# Editing a minibinder against a bacterial ferritin-like diiron domain-containing protein

The target is a bacterial ferritin-like diiron domain-containing protein.

Target sequence: MSRAELIEHLNKALSLELAGVIQYMQHSFLVTGVDREVFKDFFRENSKEARKHAEELGDKIVALGGIPTVEPAVIRQSIDLKEMLRQDLELEREAMAAYMSAWSACDEHDLPQKFWLEGRIAEEQIHIEELEKLTSERTAKAGTERIVLRQMS

Starting binder: NEEEEEEKLEAAIENTAAQVEKLAEEIEEQGGEPTDAQEDRIDYLKFVVRLLLKKAKNPDMRRRLRELMAKLEKLQ

In silico complex, binder last:
């Protein structure tokens, strides 16, 4: 229904992508030792991807008649690799929620935006799954949800 | 410099290889079937090997990384 509601959710996603630009870049600076040789470029590539998505979001918001936000969401930092990855997973989950909310706010006049959002949601899911493997959080949450669904059947 | 970068990459590969070997030994000692936690560890190490493969240009390093990937896949 609401064009304003769609714009609001897209701006939430933009704020999270802007936070990702900075948060991933900061993690690439702070990772040290042998972990740096493994993860520095991973973090920098994720910062680049966040910038690409922020640009796309900003353009879509303007096309819809909105004004893109200049305020990033909360930016987390750590000097511990496992905590860095947990913070990045949290950020990606927040972004997924914002993209899903934007998708839900689309109506029949927003079909191109809806298709674009579906692509972004698929990409976000891949990132979330990768970070879940790196942090070992996937198993506990997925197992609980699967058990509940099986019992309800 | 390039020599320092190569030495750091070598150290990262050596560290990863040591972790793979230790994990393989732990799985074998318990009967050859990984626990859920060990499956997560295998998945983590496979991801690390993939990141190192993006970085490594030296054919010998790439061969060693592919061997580590194959070893990890056999543990699953």

All structures and binding effects described here come from computation rather than measurement.

## Round 1: A12M

A12M, in the binder's first helix, is predicted to diminish binding. Ala12 only grazes the target's Val34, Glu37 and Val38, whereas methionine rests against the latter two. The binder shifts, and its Leu51 loses contact with target Phe39, so the added bulk may disturb packing elsewhere. The starting design remains the template, the best design so far, on which each edit is made.

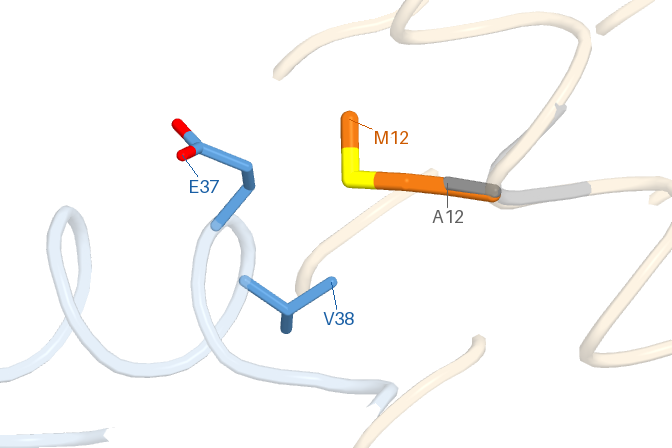
A12M beside target Glu37 and Val38, with the old binder overlaid on the new pose, the old side chain gray, the new one orange and target residues blue. Throughout, dashed lines are the polar contacts of just the one model drawn; the discussion ignores those that don't recur across predictions.

## Round 2: K8G

With K8G, also in the first helix, predicted binding is essentially unchanged. Lys8 lies against target Glu37, which glycine scarcely reaches, suggesting that this contact contributes little. The template keeps lysine.

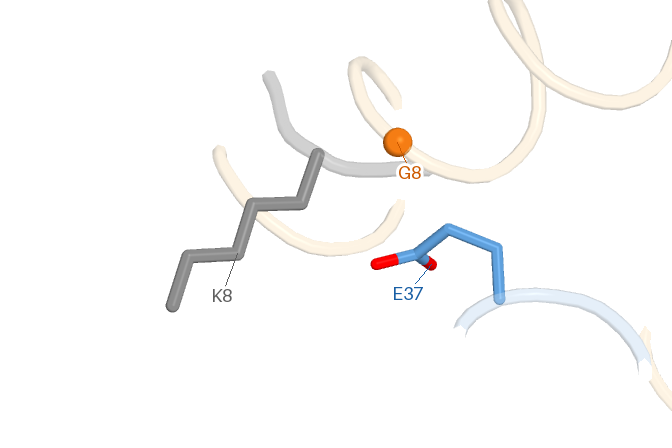
K8G next to target Glu37.

## Round 3: D43Q and V48L

Combining D43Q and V48L in the second helix makes predicted affinity fall sharply. In the template, Asp43 touches target Lys133 and forms a salt bridge with Arg138, while Val48 sits against target Val38 and Phe39. The variant cannot be placed reliably on the target. Lost charge, crowding by leucine or both could be responsible, and neither edit is kept.

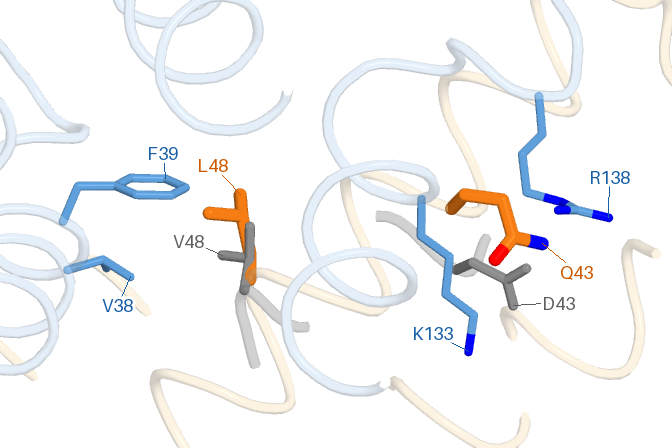
V48L and D43Q with target Val38, Phe39, Lys133 and Arg138.

## Round 4: A11L and K55Q

The variant carrying A11L and K55Q is predicted to bind more weakly and is dropped. In the second helix, Gln55 preserves lysine's hydrogen bond to the backbone of target Glu37 but, being neutral, loses the salt bridge to its side chain. In the first, Ala11 brushes target Val34, while Leu11 finds no lasting partner. The missing charge pair is a plausible cause, though the edits are not separated.

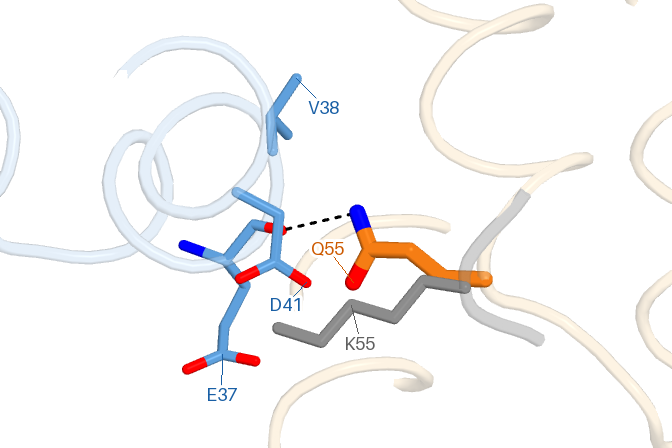
K55Q near target Glu37, Val38 and Asp41.

## Round 5: K8G and L51F

Predicted binding is greatly reduced when K8G is paired with L51F. Leu51, in the second helix, nestles among the target's hydrophobic Val38, Phe39 and Phe42; the variant has no dependable binding geometry. Since K8G alone makes little difference, suspicion falls on Phe51, whose rigid ring may not fit where leucine does. The template stands.

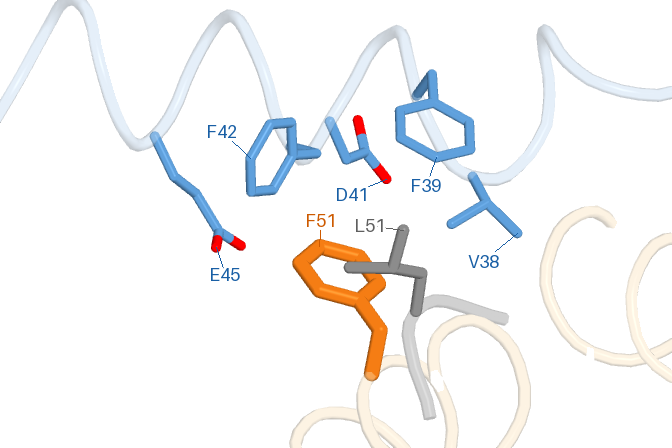
L51F among target Val38, Phe39, Asp41, Phe42 and Glu45.

## Round 6: L52V

Shortening a second-helix side chain with L52V leaves predicted affinity about level. Either residue contacts target Val38. The binder shifts, so that its Gln19 and Tyr44 gain hydrogen bonds to target Asp35 while its Asp40 loses a salt bridge to target Arg138. These changes may offset one another, and Leu52 stays.

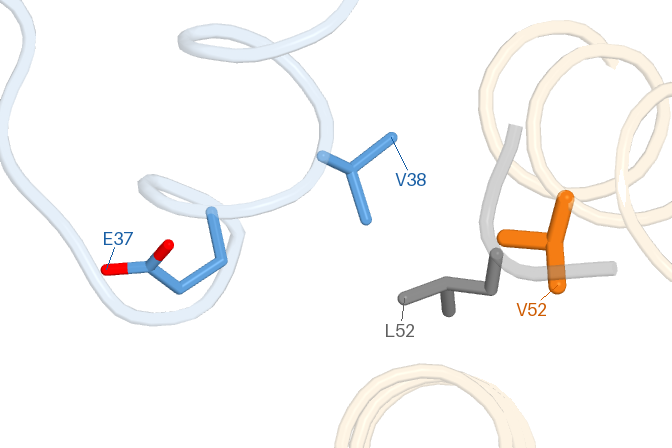
L52V alongside target Glu37 and Val38.

## Round 7: A11Q and V48L

A11Q with V48L underperforms in silico and is discarded. Gln11 has no persistent contact, while Leu48 retains target Val38 and Phe39 and also reaches Asp35. The binder moves, separating its Tyr44 from target Leu134 and bringing its Glu5 and Lys8 near like charges on the target, Asp41 and Lys40. Together with round 3, this hints that leucine is too large at position 48, although neither round tests it alone.

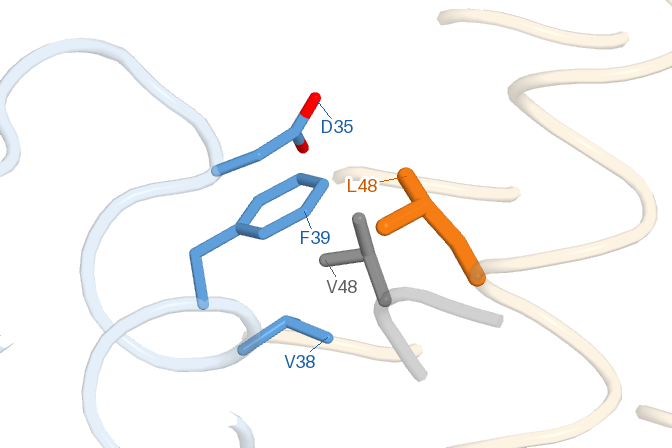
V48L with target Asp35, Val38 and Phe39.

## Round 8: V48F and L52M

Together, V48F and L52M are predicted to diminish binding severely. The template's Val48 and Leu52, a helical turn apart, both lean on target Val38. An aromatic ring and a longer chain could overcrowd this spot, but the variant's placement is too uncertain to show it. Neither edit carries forward.

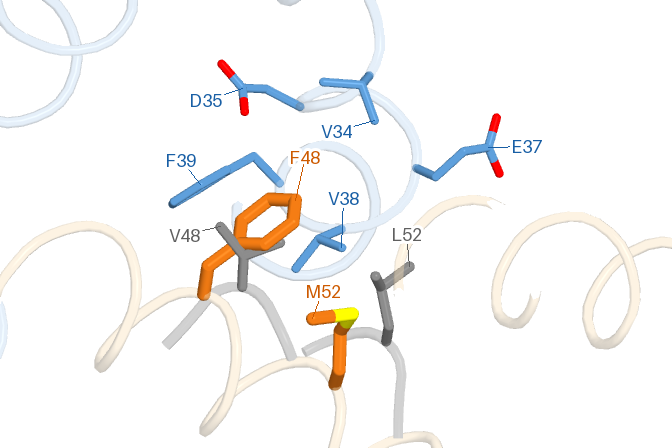
V48F and L52M near target Val34, Asp35, Glu37, Val38 and Phe39.

## Round 9: E39L

Predicted affinity rises with E39L, in the second helix. The binder's Glu39 has no stable contact with the target, and leucine only skims target Arg138, so the contacts explain little. Leucine may favor the helix, or help by removing a charge from an acidic stretch of the binder. Leu39 enters the template.

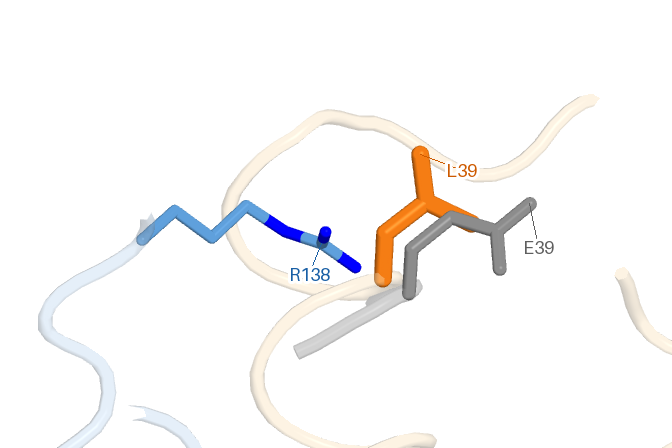
E39L beside target Arg138.

## Round 10: E5D

E5D, near the start of the first helix, has no appreciable effect on predicted binding. Glu5 is at the very edge of contact with target Glu37, and the shorter aspartate keeps the charge while engaging nothing consistently. Little appears to be at stake here, and Glu5 is retained.

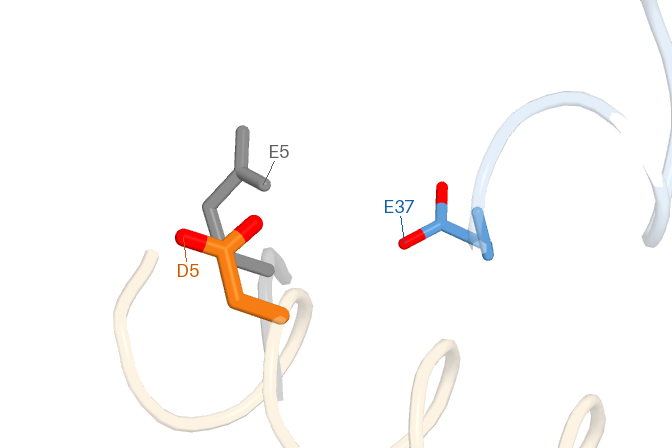
E5D near target Glu37.

## Round 11: Q19R and Q76E

With Q19R and Q76E, the design is predicted to bind more tightly. Gln19, in the first helix, has no regular partner, but the longer, positive arginine forms a salt bridge with Asp35 in a target loop. As the binder repositions, its Tyr44 leaves target Leu134 and hydrogen-bonds to Asp35, and its Phe47 meets target Phe39. The binder's terminal residue 76 holds no contact in either form, making Arg19 the likelier contributor. Both edits join the template.

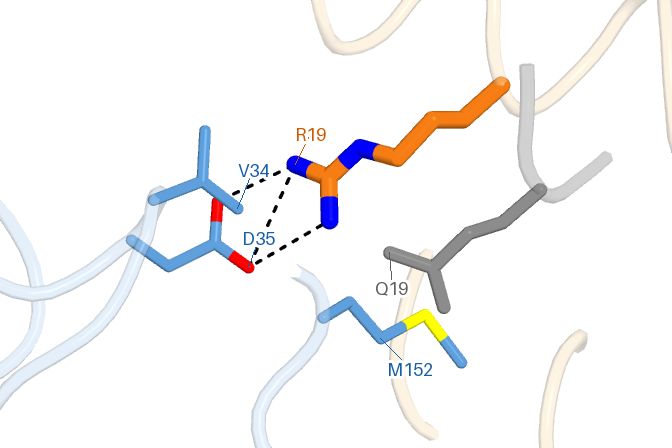
Q19R with target Val34, Asp35 and Met152.

## Round 12: A12S and R50K

The pair A12S and R50K outperforms the template in silico, and both are adopted. Neither alanine nor serine at position 12 engages the target steadily, and Lys50, in the second helix, keeps arginine's salt bridge to target Glu130. Elsewhere, binder Asn15 settles against target Val34, and binder Asp40 gains a hydrogen bond to the backbone of target Arg138. The benefit may be indirect and cannot be assigned to either edit.

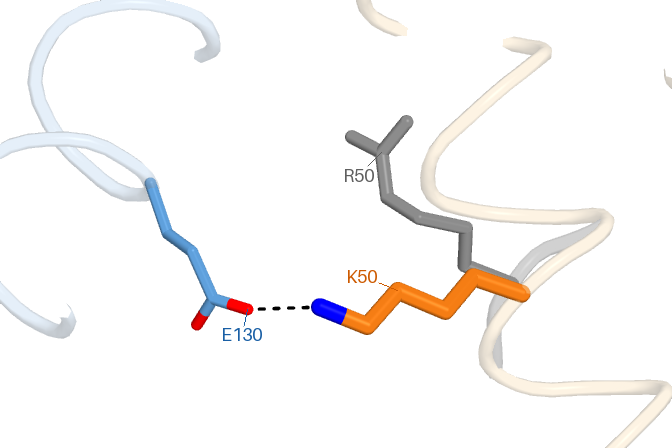
R50K beside target Glu130.

## Round 13: R19Q

Restoring glutamine with R19Q causes predicted affinity to fall steeply. The salt bridge to target Asp35 disappears and the binder shifts, its Asp36 and Leu39 losing their hold on target Arg138. New contacts, including a hydrogen bond from binder Ser12 to the backbone of target Val34, evidently do not compensate. This single edit isolates the value of Arg19, which seems to steady the whole pose and remains in the template.

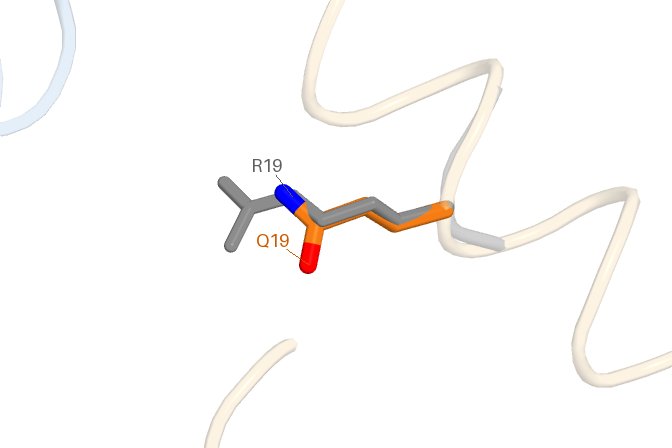
R19Q, with the old binder superimposed on the new pose.

## Round 14: D40Y and F47V

Predicted binding is reduced by D40Y and F47V, both in the second helix. Tyr40 gives up aspartate's salt bridge and hydrogen bond with target Arg138, instead bonding to the backbone of Leu134 and lying against Thr135 and Ser136. Val47 keeps target Leu134 but exchanges Phe39 and Phe42 for Glu130 and Lys133. Losing either the charge pair or the aromatic packing could account for the result, and the template is unaltered.

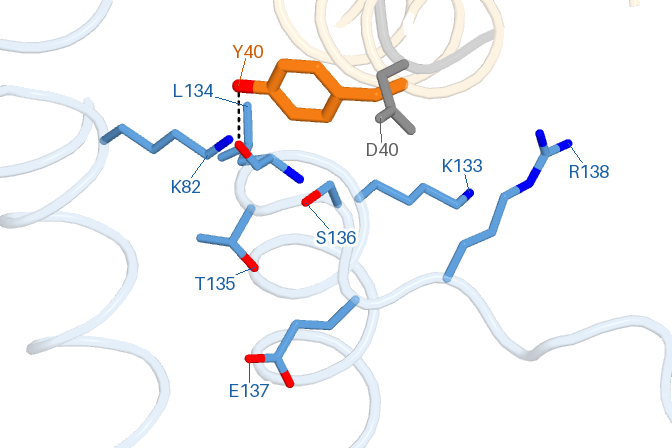
D40Y with target Lys82 and the stretch from Lys133 to Arg138.

## Round 15: D36N and K46Q

The second-helix edits D36N and K46Q leave predicted binding much as it was. Like aspartate, Asn36 rests on target Arg138, and it adds a hydrogen bond to the backbone of Thr139, but binder Asp40 loses its bond to the Arg138 backbone. Gln46 makes glancing contact with target Lys133, where Lys46 has no firm partner. The exchange looks even, and neither edit is taken up.

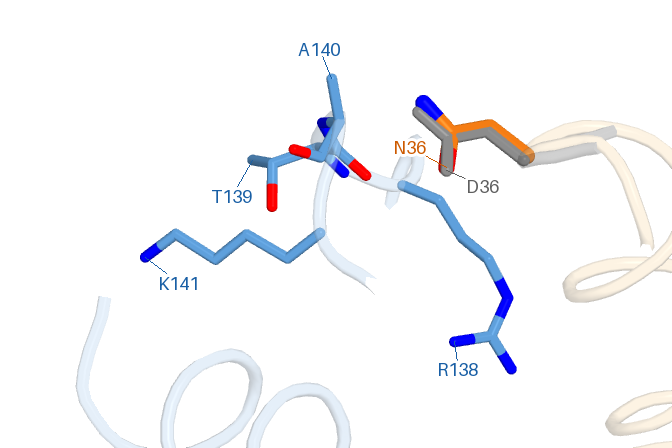
D36N near target Arg138, Thr139, Ala140 and Lys141, with the old binder overlaid on the new pose.

## Round 16: E5K and D36N

E5K combined with D36N roughly matches the template in silico. Binder position 5 has no sustained contact with either charge. Asn36 here gives up packing against target Arg138 and just reaches Thr139, suggesting that this packing is dispensable. The template carries on without either edit.

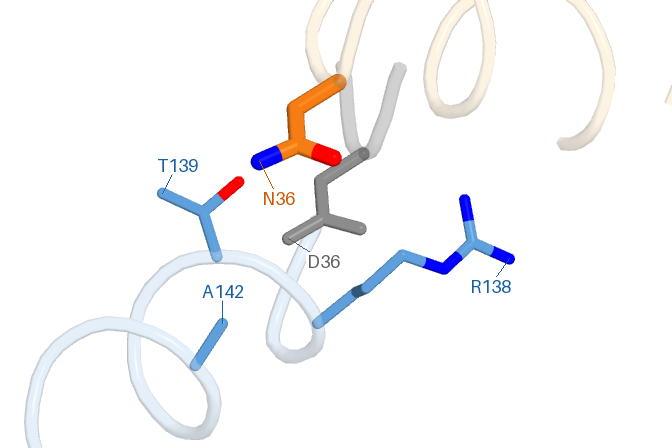
D36N with target Arg138, Thr139 and Ala142.

## Round 17: K46Q

On its own, K46Q leaves predicted affinity virtually unchanged. Neither lysine nor glutamine maintains a target contact, so, as round 15 also suggests, the charge here seems unimportant. Lys46 stays.

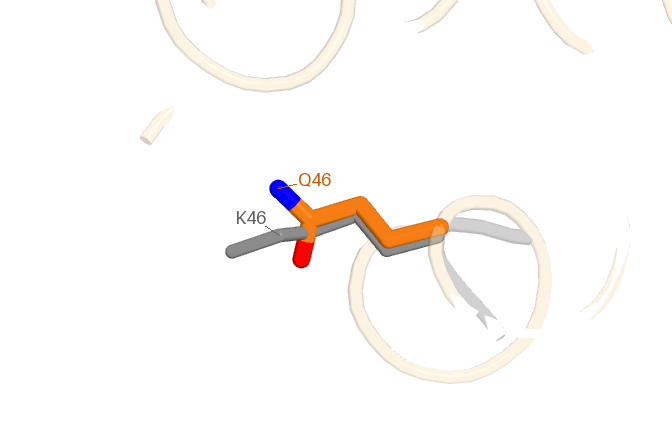
K46Q on the binder, with no target residue close enough to show.

## Round 18: L9I and D36N

The design with L9I and D36N is predicted to bind about as tightly as the template and does not replace it. Position 9, in the first helix, has no consistent target contact before or after, and Asn36 preserves packing against target Arg138. Binder Asp40 loses its hydrogen bond to the Arg138 backbone and binder Glu5 approaches the like-charged target Asp41, apparently at little net cost.

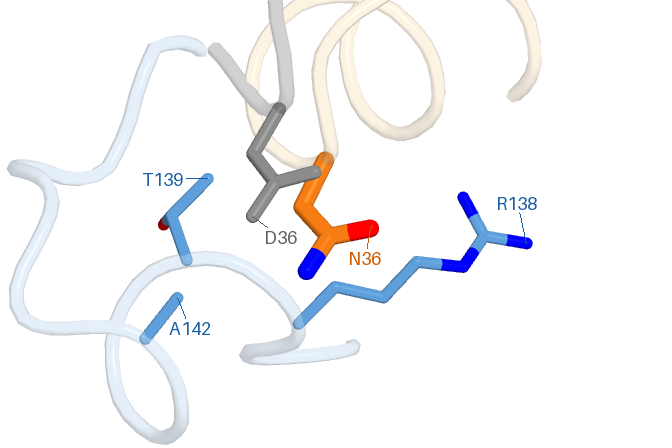
D36N beside target Arg138, Thr139 and Ala142.

## Round 19: N15W and V48K

Introducing N15W and V48K gives a design predicted to bind far more weakly. In the template, Asn15 of the first helix meets target Val34, and Val48 meets target Asp35. Although lysine might seem a natural partner for that aspartate, no trustworthy pose emerges. A charge buried beside the hydrophobic patch or the bulk of tryptophan could be the obstacle. Both edits are set aside.

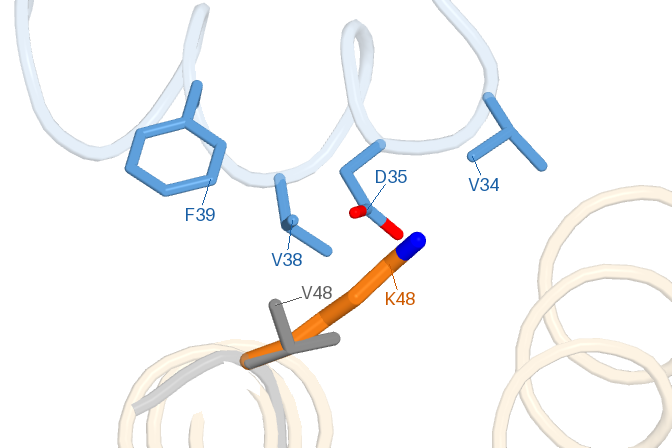
V48K near target Val34, Asp35, Val38 and Phe39, with the variant overlaid on the earlier design's pose.

## The resulting design

The best design overall is the template from round 12, carrying A12S, Q19R, E39L, R50K and Q76E. It is predicted to bind far more tightly than the starting binder, and its interface is modelled with confidence.

Final binder: NEEEEEEKLEASIENTAARVEKLAEEIEEQGGEPTDAQLDRIDYLKFVVKLLLKKAKNPDMRRRLRELMAKLEKLE

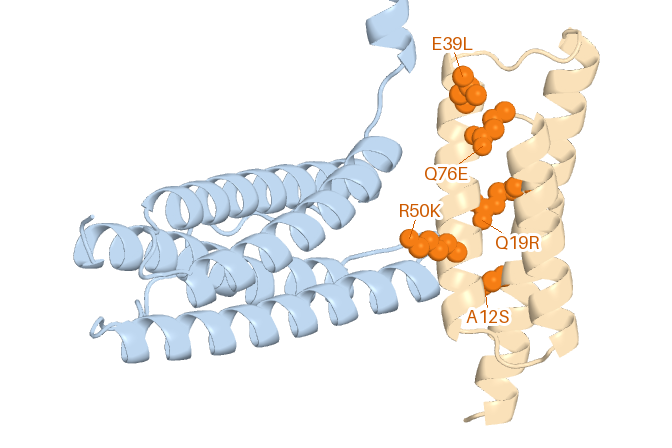
The whole final complex, with the target pale blue, the binder pale orange and side chains that differ from the start as orange spheres.

## What this target wants from a binder

The predictions favor a closely fitted hydrophobic center on the binder's second helix. An aromatic Phe47 covers target Phe39, Phe42 and Leu134. The aliphatic Leu51 meets target Val38, Phe39 and Phe42, and Leu52 adds contact with Val38, a role valine also fills. Binder Tyr44 combines ring packing on target Phe39 and Leu81 with a hydrogen bond to Asp35, while the compact Val48 and Asn15 fit against target Asp35 and Val34, respectively.

Around this center, the predictions favor complementary charges. The clearest case is binder Arg19 opposite target Asp35. The binder's Lys50 and Lys55 pair with target Glu130 and Asp41, and its Asp40 and Asp43 pair with target Arg138, beside which leucine is preferred to glutamate at binder position 39.

The changes to avoid are removing Arg19, placing methionine at position 12 and, probably, enlarging Leu51. Every variant with a larger residue at position 48 also has reduced predicted binding, as do those that replace Asp40, Asp43, Phe47 or Lys55, though each carries a second edit. The substitutions tried at binder positions 5, 9, 36 and 46, and K8G alone, make little predicted difference.